Scientist: The target is a largely helical protein from Lawsonia intracellularis, or possibly one domain of it, and the binder has 65 residues.

Target: MLSEYQVKRLLDTANTACHYGLVGVARKIYDGVLALKPGFPPALIGQALSHIVIDEFSEAEEILTKYLEKVPDDPDAQVFLGITYMFTGRGDQSSLLFEKVAATDGAASVFAVDLLEVMKIQLQS

Starting binder: LEEELEELKEELRLLEEMRKEDLVAYAQGKGGNAKKYLKKAIAIYLQEENVGEDIEEAEEEIEEQ

Predicted complex (target, then binder):
């Protein structure tokens, strides 16, 4: 049985692998975590990340929208879905999600505020 | 102990600055190259979450002493 610390280290490794483009390695790690902890939110959100980093936005959207049906107010999933909408030209849907997260407290709220400011700059250009 | 907490807080502050710089680069970016800056900002955000958890753990340990 993996400890909480070991799970955290595995997720950090998988997230890093995503950003190096090693999505096959990352997905194997996420699958392994989910086999031990079914439905574990950071691993499910990590699977969506593995698609975002290689521009597979339809796949990321499907994962995130399915997740949000079960956990409607998860701020990380809302932010990542909003970013997926930004990448696919759906700025109105993106802004609605970021505004909801910006009204909450936490690290995701700060990120959402910054993302809203970015969208304002792009509209004015 | 207290020194380690201050190092973590400084790390968090630096990560926040890096993320904001990448977001500015994304907003000013041209064509497809701009996507890499938003993807980098995502990576930094996840690191900020990890550092934030470490800060919370360190604060709890200090409180218990």
């Amino acid at each position: 049985m993996l400890s909480e610390y070991q799970v955290k280290r595995l997720l950090d490794t998988a997230n890093t692998a995503c950003h190096y483009g090693l999505v096959g390695v990352a997905r194997k790690i996420y699958d392994g975590v989910l086999a031990l902890k079914p439905g574990f939110p950071p691993a499910l959100i990590g699977q969506a990340l593995s698609h975002i980093v290689i521009d597979e936005f339809s796949e990321a959207e499907e994962i995130l929208t399915k997740y949000l049906e079960k956990v409607p107010d998860d701020p990380d999933a809302q932010v990542f879905l909003g970013i997926t909408y930004m990448f696919t030209g759906r700025g109105d849907q993106s802004s609605l999600l970021f505004e909801k997260v910006a009204a909450t407290d936490g690290a995701a709220s700060v990120f959402a505020v910054d993302l809203l400011e970015v969208m304002k700059i792009q509209l004015q250009s | 102990l207290e020194e380690e907490l201050e190092e973590l807080k400084e790390e968090l502050r630096l990560l926040e600055e890096m993320r904001k710089e990448d977001l500015v680069a994304y907003a000013q970016g041209k064509g497809g190259n701009a996507k890499k800056y938003l993807k980098k900002a995502i990576a930094i955000y996840l690191q900020e979450e990890n550092v934030g958890e470490d800060i919370e753990e360190a604060e709890e340990e200090i409180e218990e002493q």

What is the site like?

Colleague: It has a hydrophobic patch, including Phe80, Ile83, Met86, Phe87 and Phe111, along with polar residues such as Lys8, His19, Asp55 and Asp114. Two binder helices lie against it. All structures and outcomes here are computed predictions, not measurements.

Scientist: Would K35E in the binder be expected to raise or lower binding?

Colleague: Neither; predicted binding barely moves. Lys35 forms a salt bridge with the target's Asp55 and rests on Phe87. Glutamate keeps only the Phe87 contact, so that bridge seems dispensable. The starting design remains the running best.

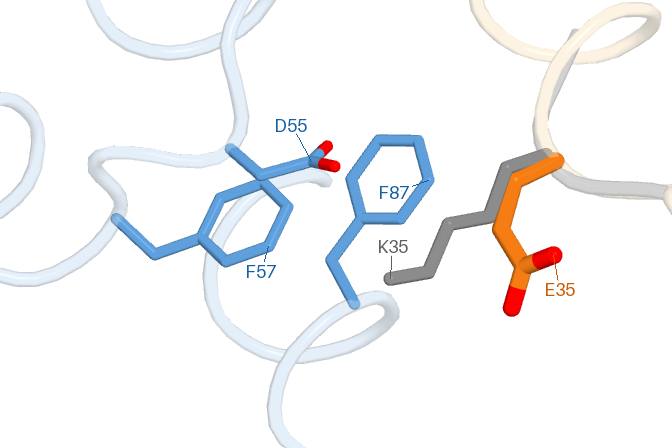
K35E near the target's Asp55 and Phe87, with the old side chain gray, the new one orange and target residues blue. The close-ups each come from a single predicted structure, whose polar contacts are dashed; the text follows the consensus of the predictions, so the two can differ.

Scientist: Can I order R19D with K39D without losing binding?

Colleague: No, predicted binding drops sharply, and the mutant has no reliable pose. The binder's Arg19 and Lys39 pair with the target's Asp114 and Asp55, respectively. Aspartates would plausibly turn both attractions into repulsions.

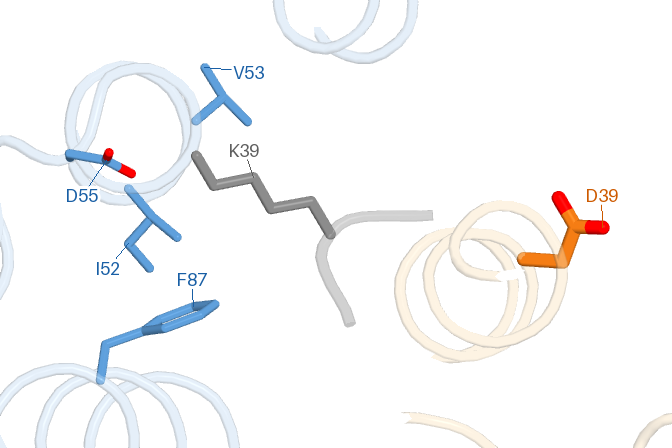
K39D, overlaid on the earlier pose, near the target's Val53, Asp55 and Phe87.

Scientist: Does L38A with A41P make the binder stick better?

Colleague: No, it is predicted to bind far worse, with its placement uncertain. Leu38 covers the target's Ile83, Met86 and Phe87, while Ala41 only grazes Phe111. Alanine could leave a cavity, and proline could disrupt the helix.

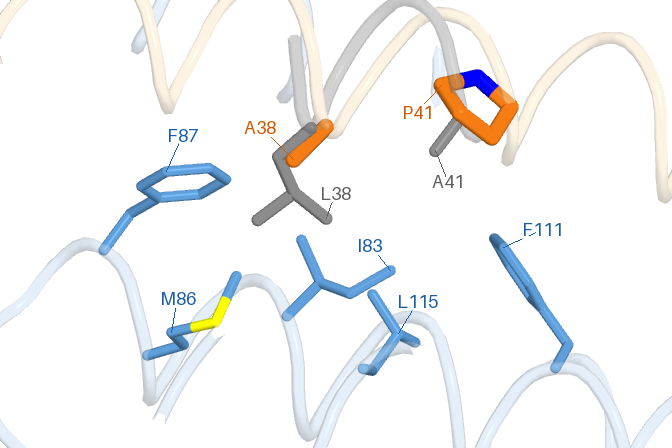
L38A and A41P near the target's Ile83, Met86, Phe87 and Phe111.

Scientist: Will the target be bound less tightly after L38Y?

Colleague: Yes, less tightly in the prediction. Tyrosine still reaches the target's Ile83 and Phe87 but loses Met86. The binder's Tyr26 shifts from Met86 to Phe87, and Lys39 loses its salt bridge, suggesting the bulkier ring displaces its neighbors.

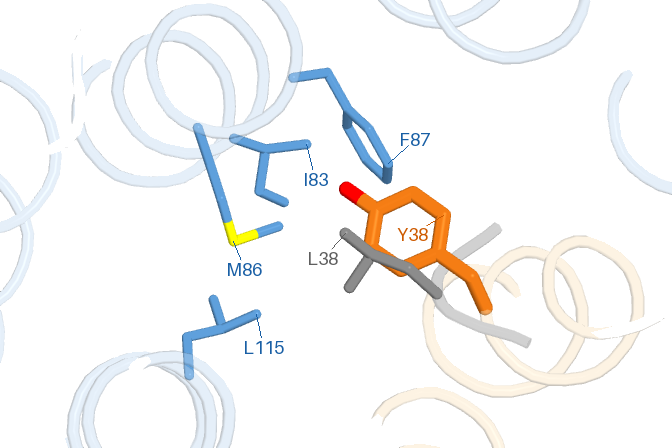
L38Y near the target's Ile83, Met86 and Phe87.

Scientist: Which way would L23D with L38N move binding?

Colleague: Far down, the prediction says, with no dependable pose. Leu23 lies against the target's Phe111, Asp114 and Val118. Both changes put polar groups on greasy surface, and Asp23 might also repel Asp114.

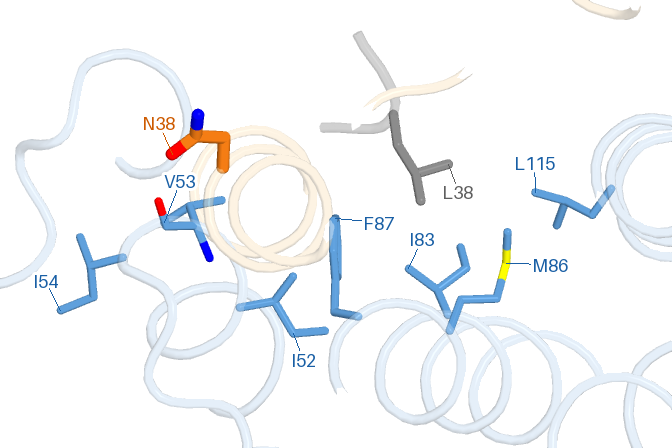
L38N, overlaid on the earlier pose, near the target's Ile83, Met86 and Phe87.

Scientist: Is A43V safe to order?

Colleague: Yes, predicted binding holds steady. Valine leans on the target's His19 as alanine does, and the binder's Lys40 now touches it too. The extra bulk seems tolerated, but the running best stands.

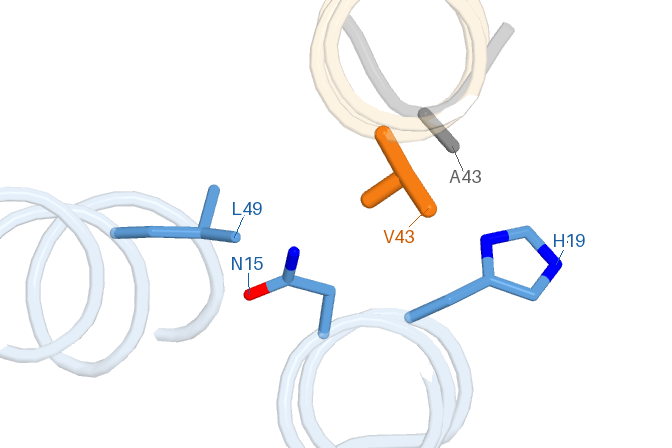
A43V near the target's Asn15, His19 and Leu49.

Scientist: Does Y45F with N50F improve the grip?

Colleague: No, predicted binding stays roughly level. Phe45 gives up tyrosine's hydrogen bonds to the target's Asp76 and Ala108 backbone, but adds contact with Phe80. Phe50 trades a hydrogen bond to the target's Asp12 for packing against it and Leu11. The gains may offset the losses.

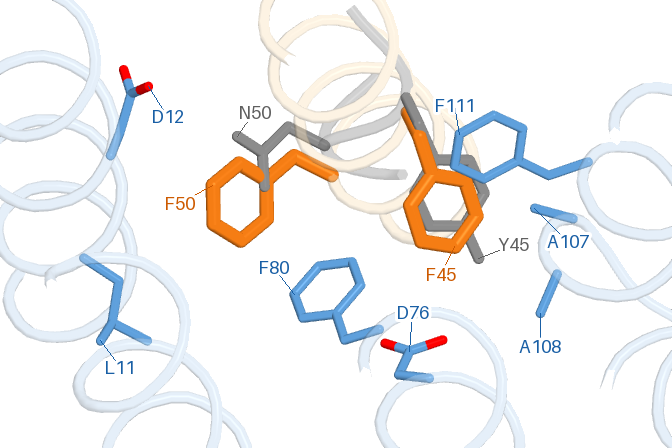
Y45F and N50F near the target's Leu11, Asp12, Asp76, Phe80 and Ala108.

Scientist: Will binding be looser after R19K with E49F?

Colleague: Yes, much looser by prediction. Lys19 keeps arginine's contact with the target's Phe111 but loses the bridge to Asp114. Phe49 removes a like charge near the target's Asp76, yet hardly touches it. The lost bridge or an exposed ring could be responsible.

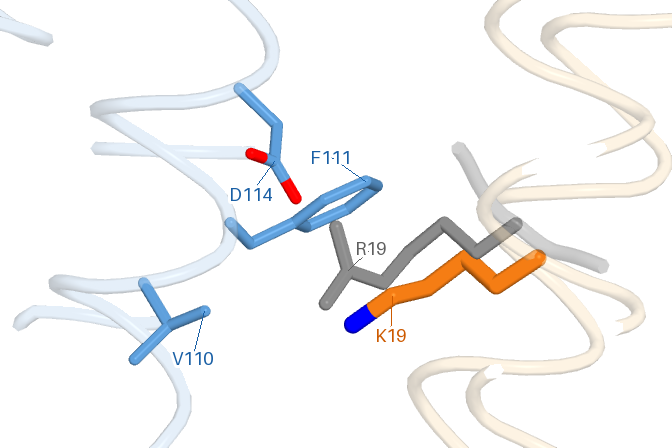
R19K near the target's Val110, Phe111 and Asp114.

Scientist: Should L38R with D54Y raise or lower binding?

Colleague: Lower it greatly, according to the prediction, which finds no trustworthy pose. Arginine would push a charge into the hydrophobic patch, and tyrosine cannot keep Asp54's salt bridge with the target's Lys8.

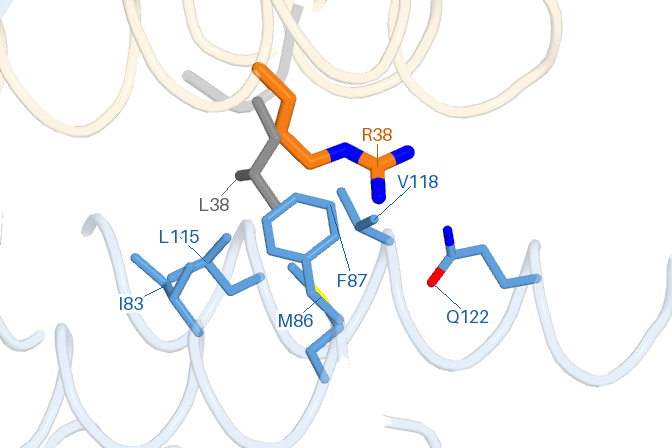
L38R near the target's Ile83, Met86 and Phe87.

Scientist: Can I order K20A with Y26I without worry?

Colleague: No, expect a large drop, with the pose unresolved. Lys20 lies against the target's Asp114, and Tyr26 against Met86 and Val118. The shorter replacements may not reach those partners.

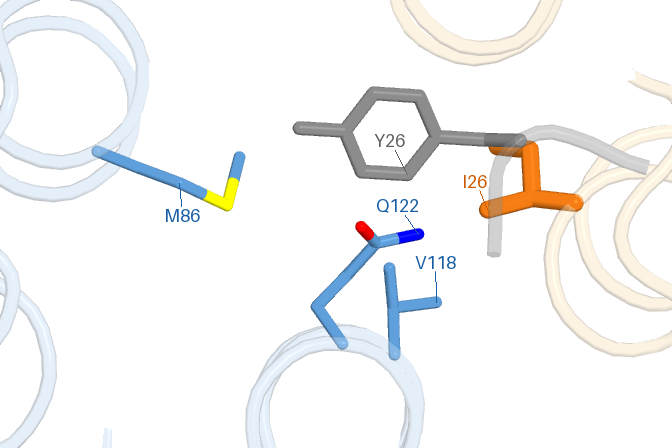
Y26I near the target's Met86, Val118 and Gln122.

Scientist: Does K39R make it stick better?

Colleague: No, predicted binding is worse. Arginine still touches the target's Val53, but loses lysine's hydrogen bond to that backbone, the Asp55 bridge and the Phe87 contact. The binder's Leu38 also leaves Ile83 and Met86. Shape apparently matters as well as charge.

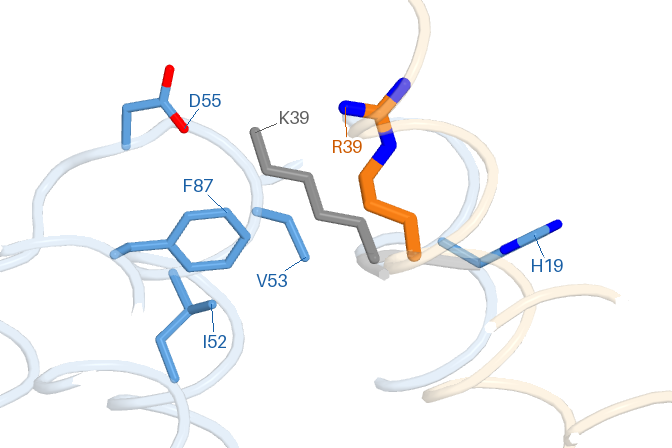
K39R near the target's Val53, Asp55 and Phe87.

Scientist: Will the hold weaken after L38R with E53T?

Colleague: Yes, severely in the prediction, and no pose is convincing. Threonine cannot keep Glu53's bridge to the target's Lys8. Arg38 is the shared suspect in this mutant and the D54Y one, though both also remove an acid facing Lys8.

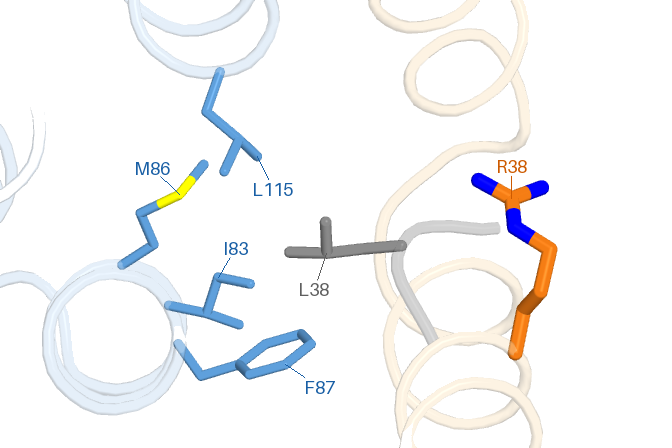
L38R, overlaid on the earlier pose, near the target's Ile83, Met86 and Phe87.

Scientist: Would K35E with I42M raise or lower binding?

Colleague: Raise it, the prediction says, making this the running best. Met42 keeps isoleucine's contacts with the target's Phe80 and Ile83 and extends to Leu49 and Ile52. Glu35 sits near the target's like-charged Asp55. Since K35E alone is neutral, the gain probably comes from flexible methionine filling more of the pocket.

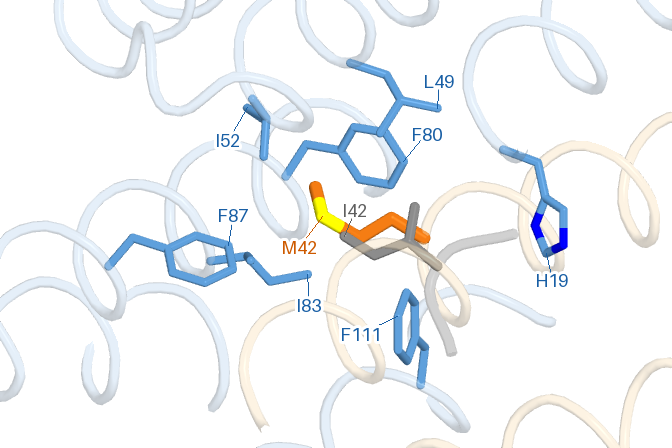
I42M near the target's Leu49, Ile52, Phe80 and Ile83.

Scientist: Can I add I44L and L46N without losing binding?

Colleague: Yes, predicted binding improves, and both join the running best. Leu44 reaches the target's His19, whereas isoleucine has no lasting contact. Asn46 keeps leucine's contacts with the target's Asn15 and Phe80, adding a backbone hydrogen bond to Asn15. The binder's Lys40 and Gln47 also gain hydrogen bonds, while Asn50 loses one. This mutant alone cannot apportion the credit.

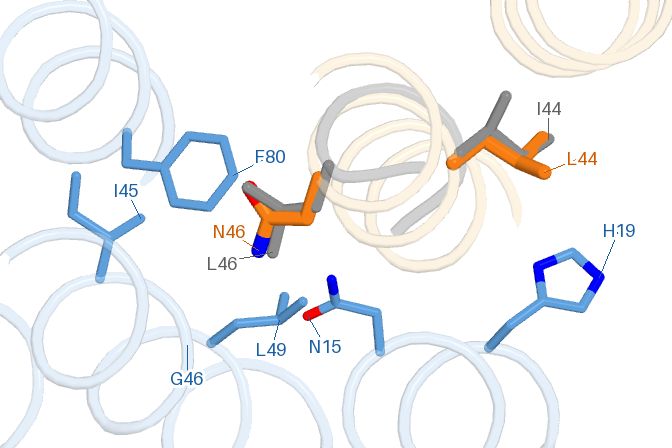
L46N and I44L near the target's Asn15, His19 and Phe80.

Scientist: Does Q47M make that design stick better?

Colleague: Yes, predicted binding improves, so it becomes the running best. Methionine keeps glutamine's contact with the target's Asn15 but drops the hydrogen bond to Thr16. The contacts don't explain the gain.

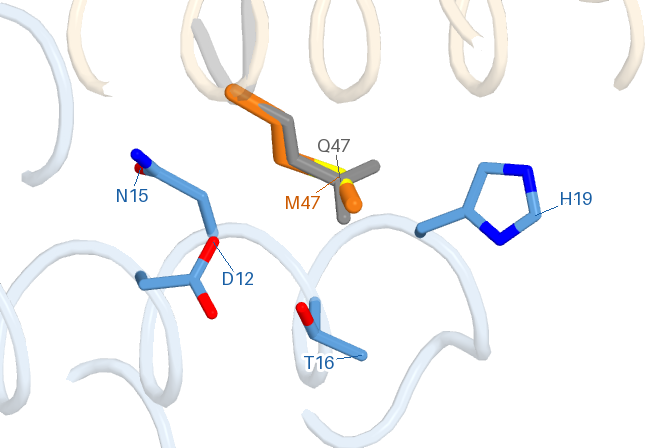
Q47M near the target's Asn15 and Thr16.

Scientist: Will binding be less tight after reverting with N46L?

Colleague: No, about equally tight in the prediction, so Asn46 stays. Either residue lies against the target's Asn15 and Phe80. That points to I44L as the likelier source of the earlier paired gain, although the background now includes Met47.

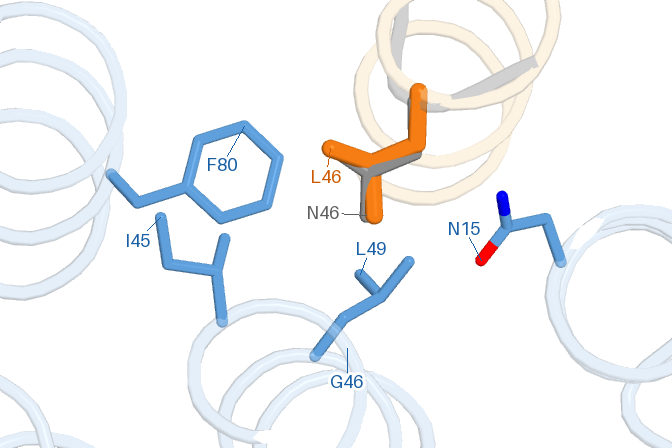
N46L near the target's Asn15, Leu49 and Phe80.

Scientist: Would E57D raise or lower binding?

Colleague: Neither; predicted binding is essentially unchanged, so Glu57 stays. Aspartate keeps the bridge to the target's Lys8 and avoids the like-charged Glu4, but the binder's Asp54 loses its own Lys8 bridge. Those effects may cancel.

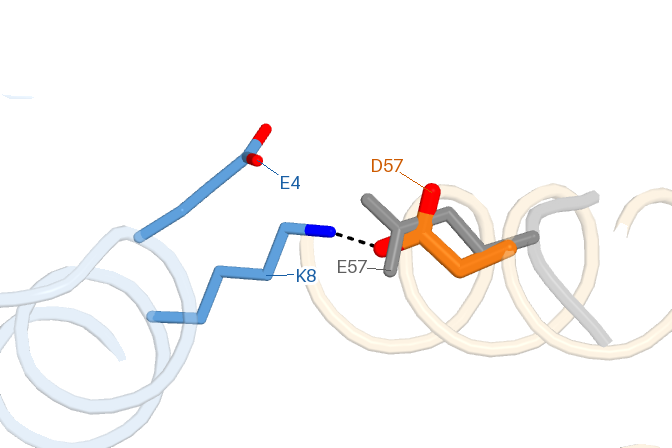
E57D near the target's Glu4 and Lys8.

Scientist: Which design is best overall?

Colleague: The one carrying K35E, I42M, I44L, L46N and Q47M. It is predicted to bind far better than the start, with a confidently modelled interface.

Final binder: LEEELEELKEELRLLEEMRKEDLVAYAQGKGGNAEKYLKKAMALYNMEENVGEDIEEAEEEIEEQ

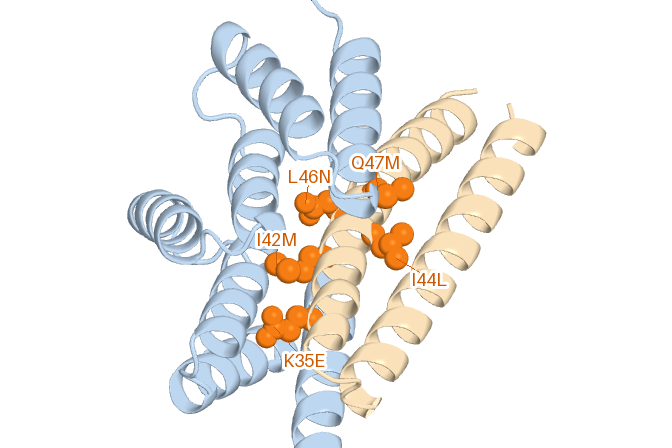
The final complex, with the target pale blue, the binder pale orange and changed side chains as orange spheres.

Scientist: So what does this target want from a binder?

Colleague: The predictions favor a well-fitted hydrophobic center: Leu38 on the target's Ile83, Met86 and Phe87, and Met42 reaching Leu49, Ile52 and Phe80. The binder's Leu23, Tyr26 and an aromatic ring at 45 extend that cover, although those positions change only in pairs. At the rim, they favor lysine at 39 for the target's Val53 and Asp55, methionine at 47 by Asn15, and probably leucine at 44 on His19. The binder's Arg19 and its acids facing Lys8 seem worth keeping, on weaker evidence. Binder positions 35, 43, 46 and 57 tolerate the alternatives tried.

The predictions disfavor tyrosine at 38 and arginine at 39. From the paired changes, they also argue against small, polar or charged residues at 38, aspartates facing the target's acids, and proline within the contacting helix.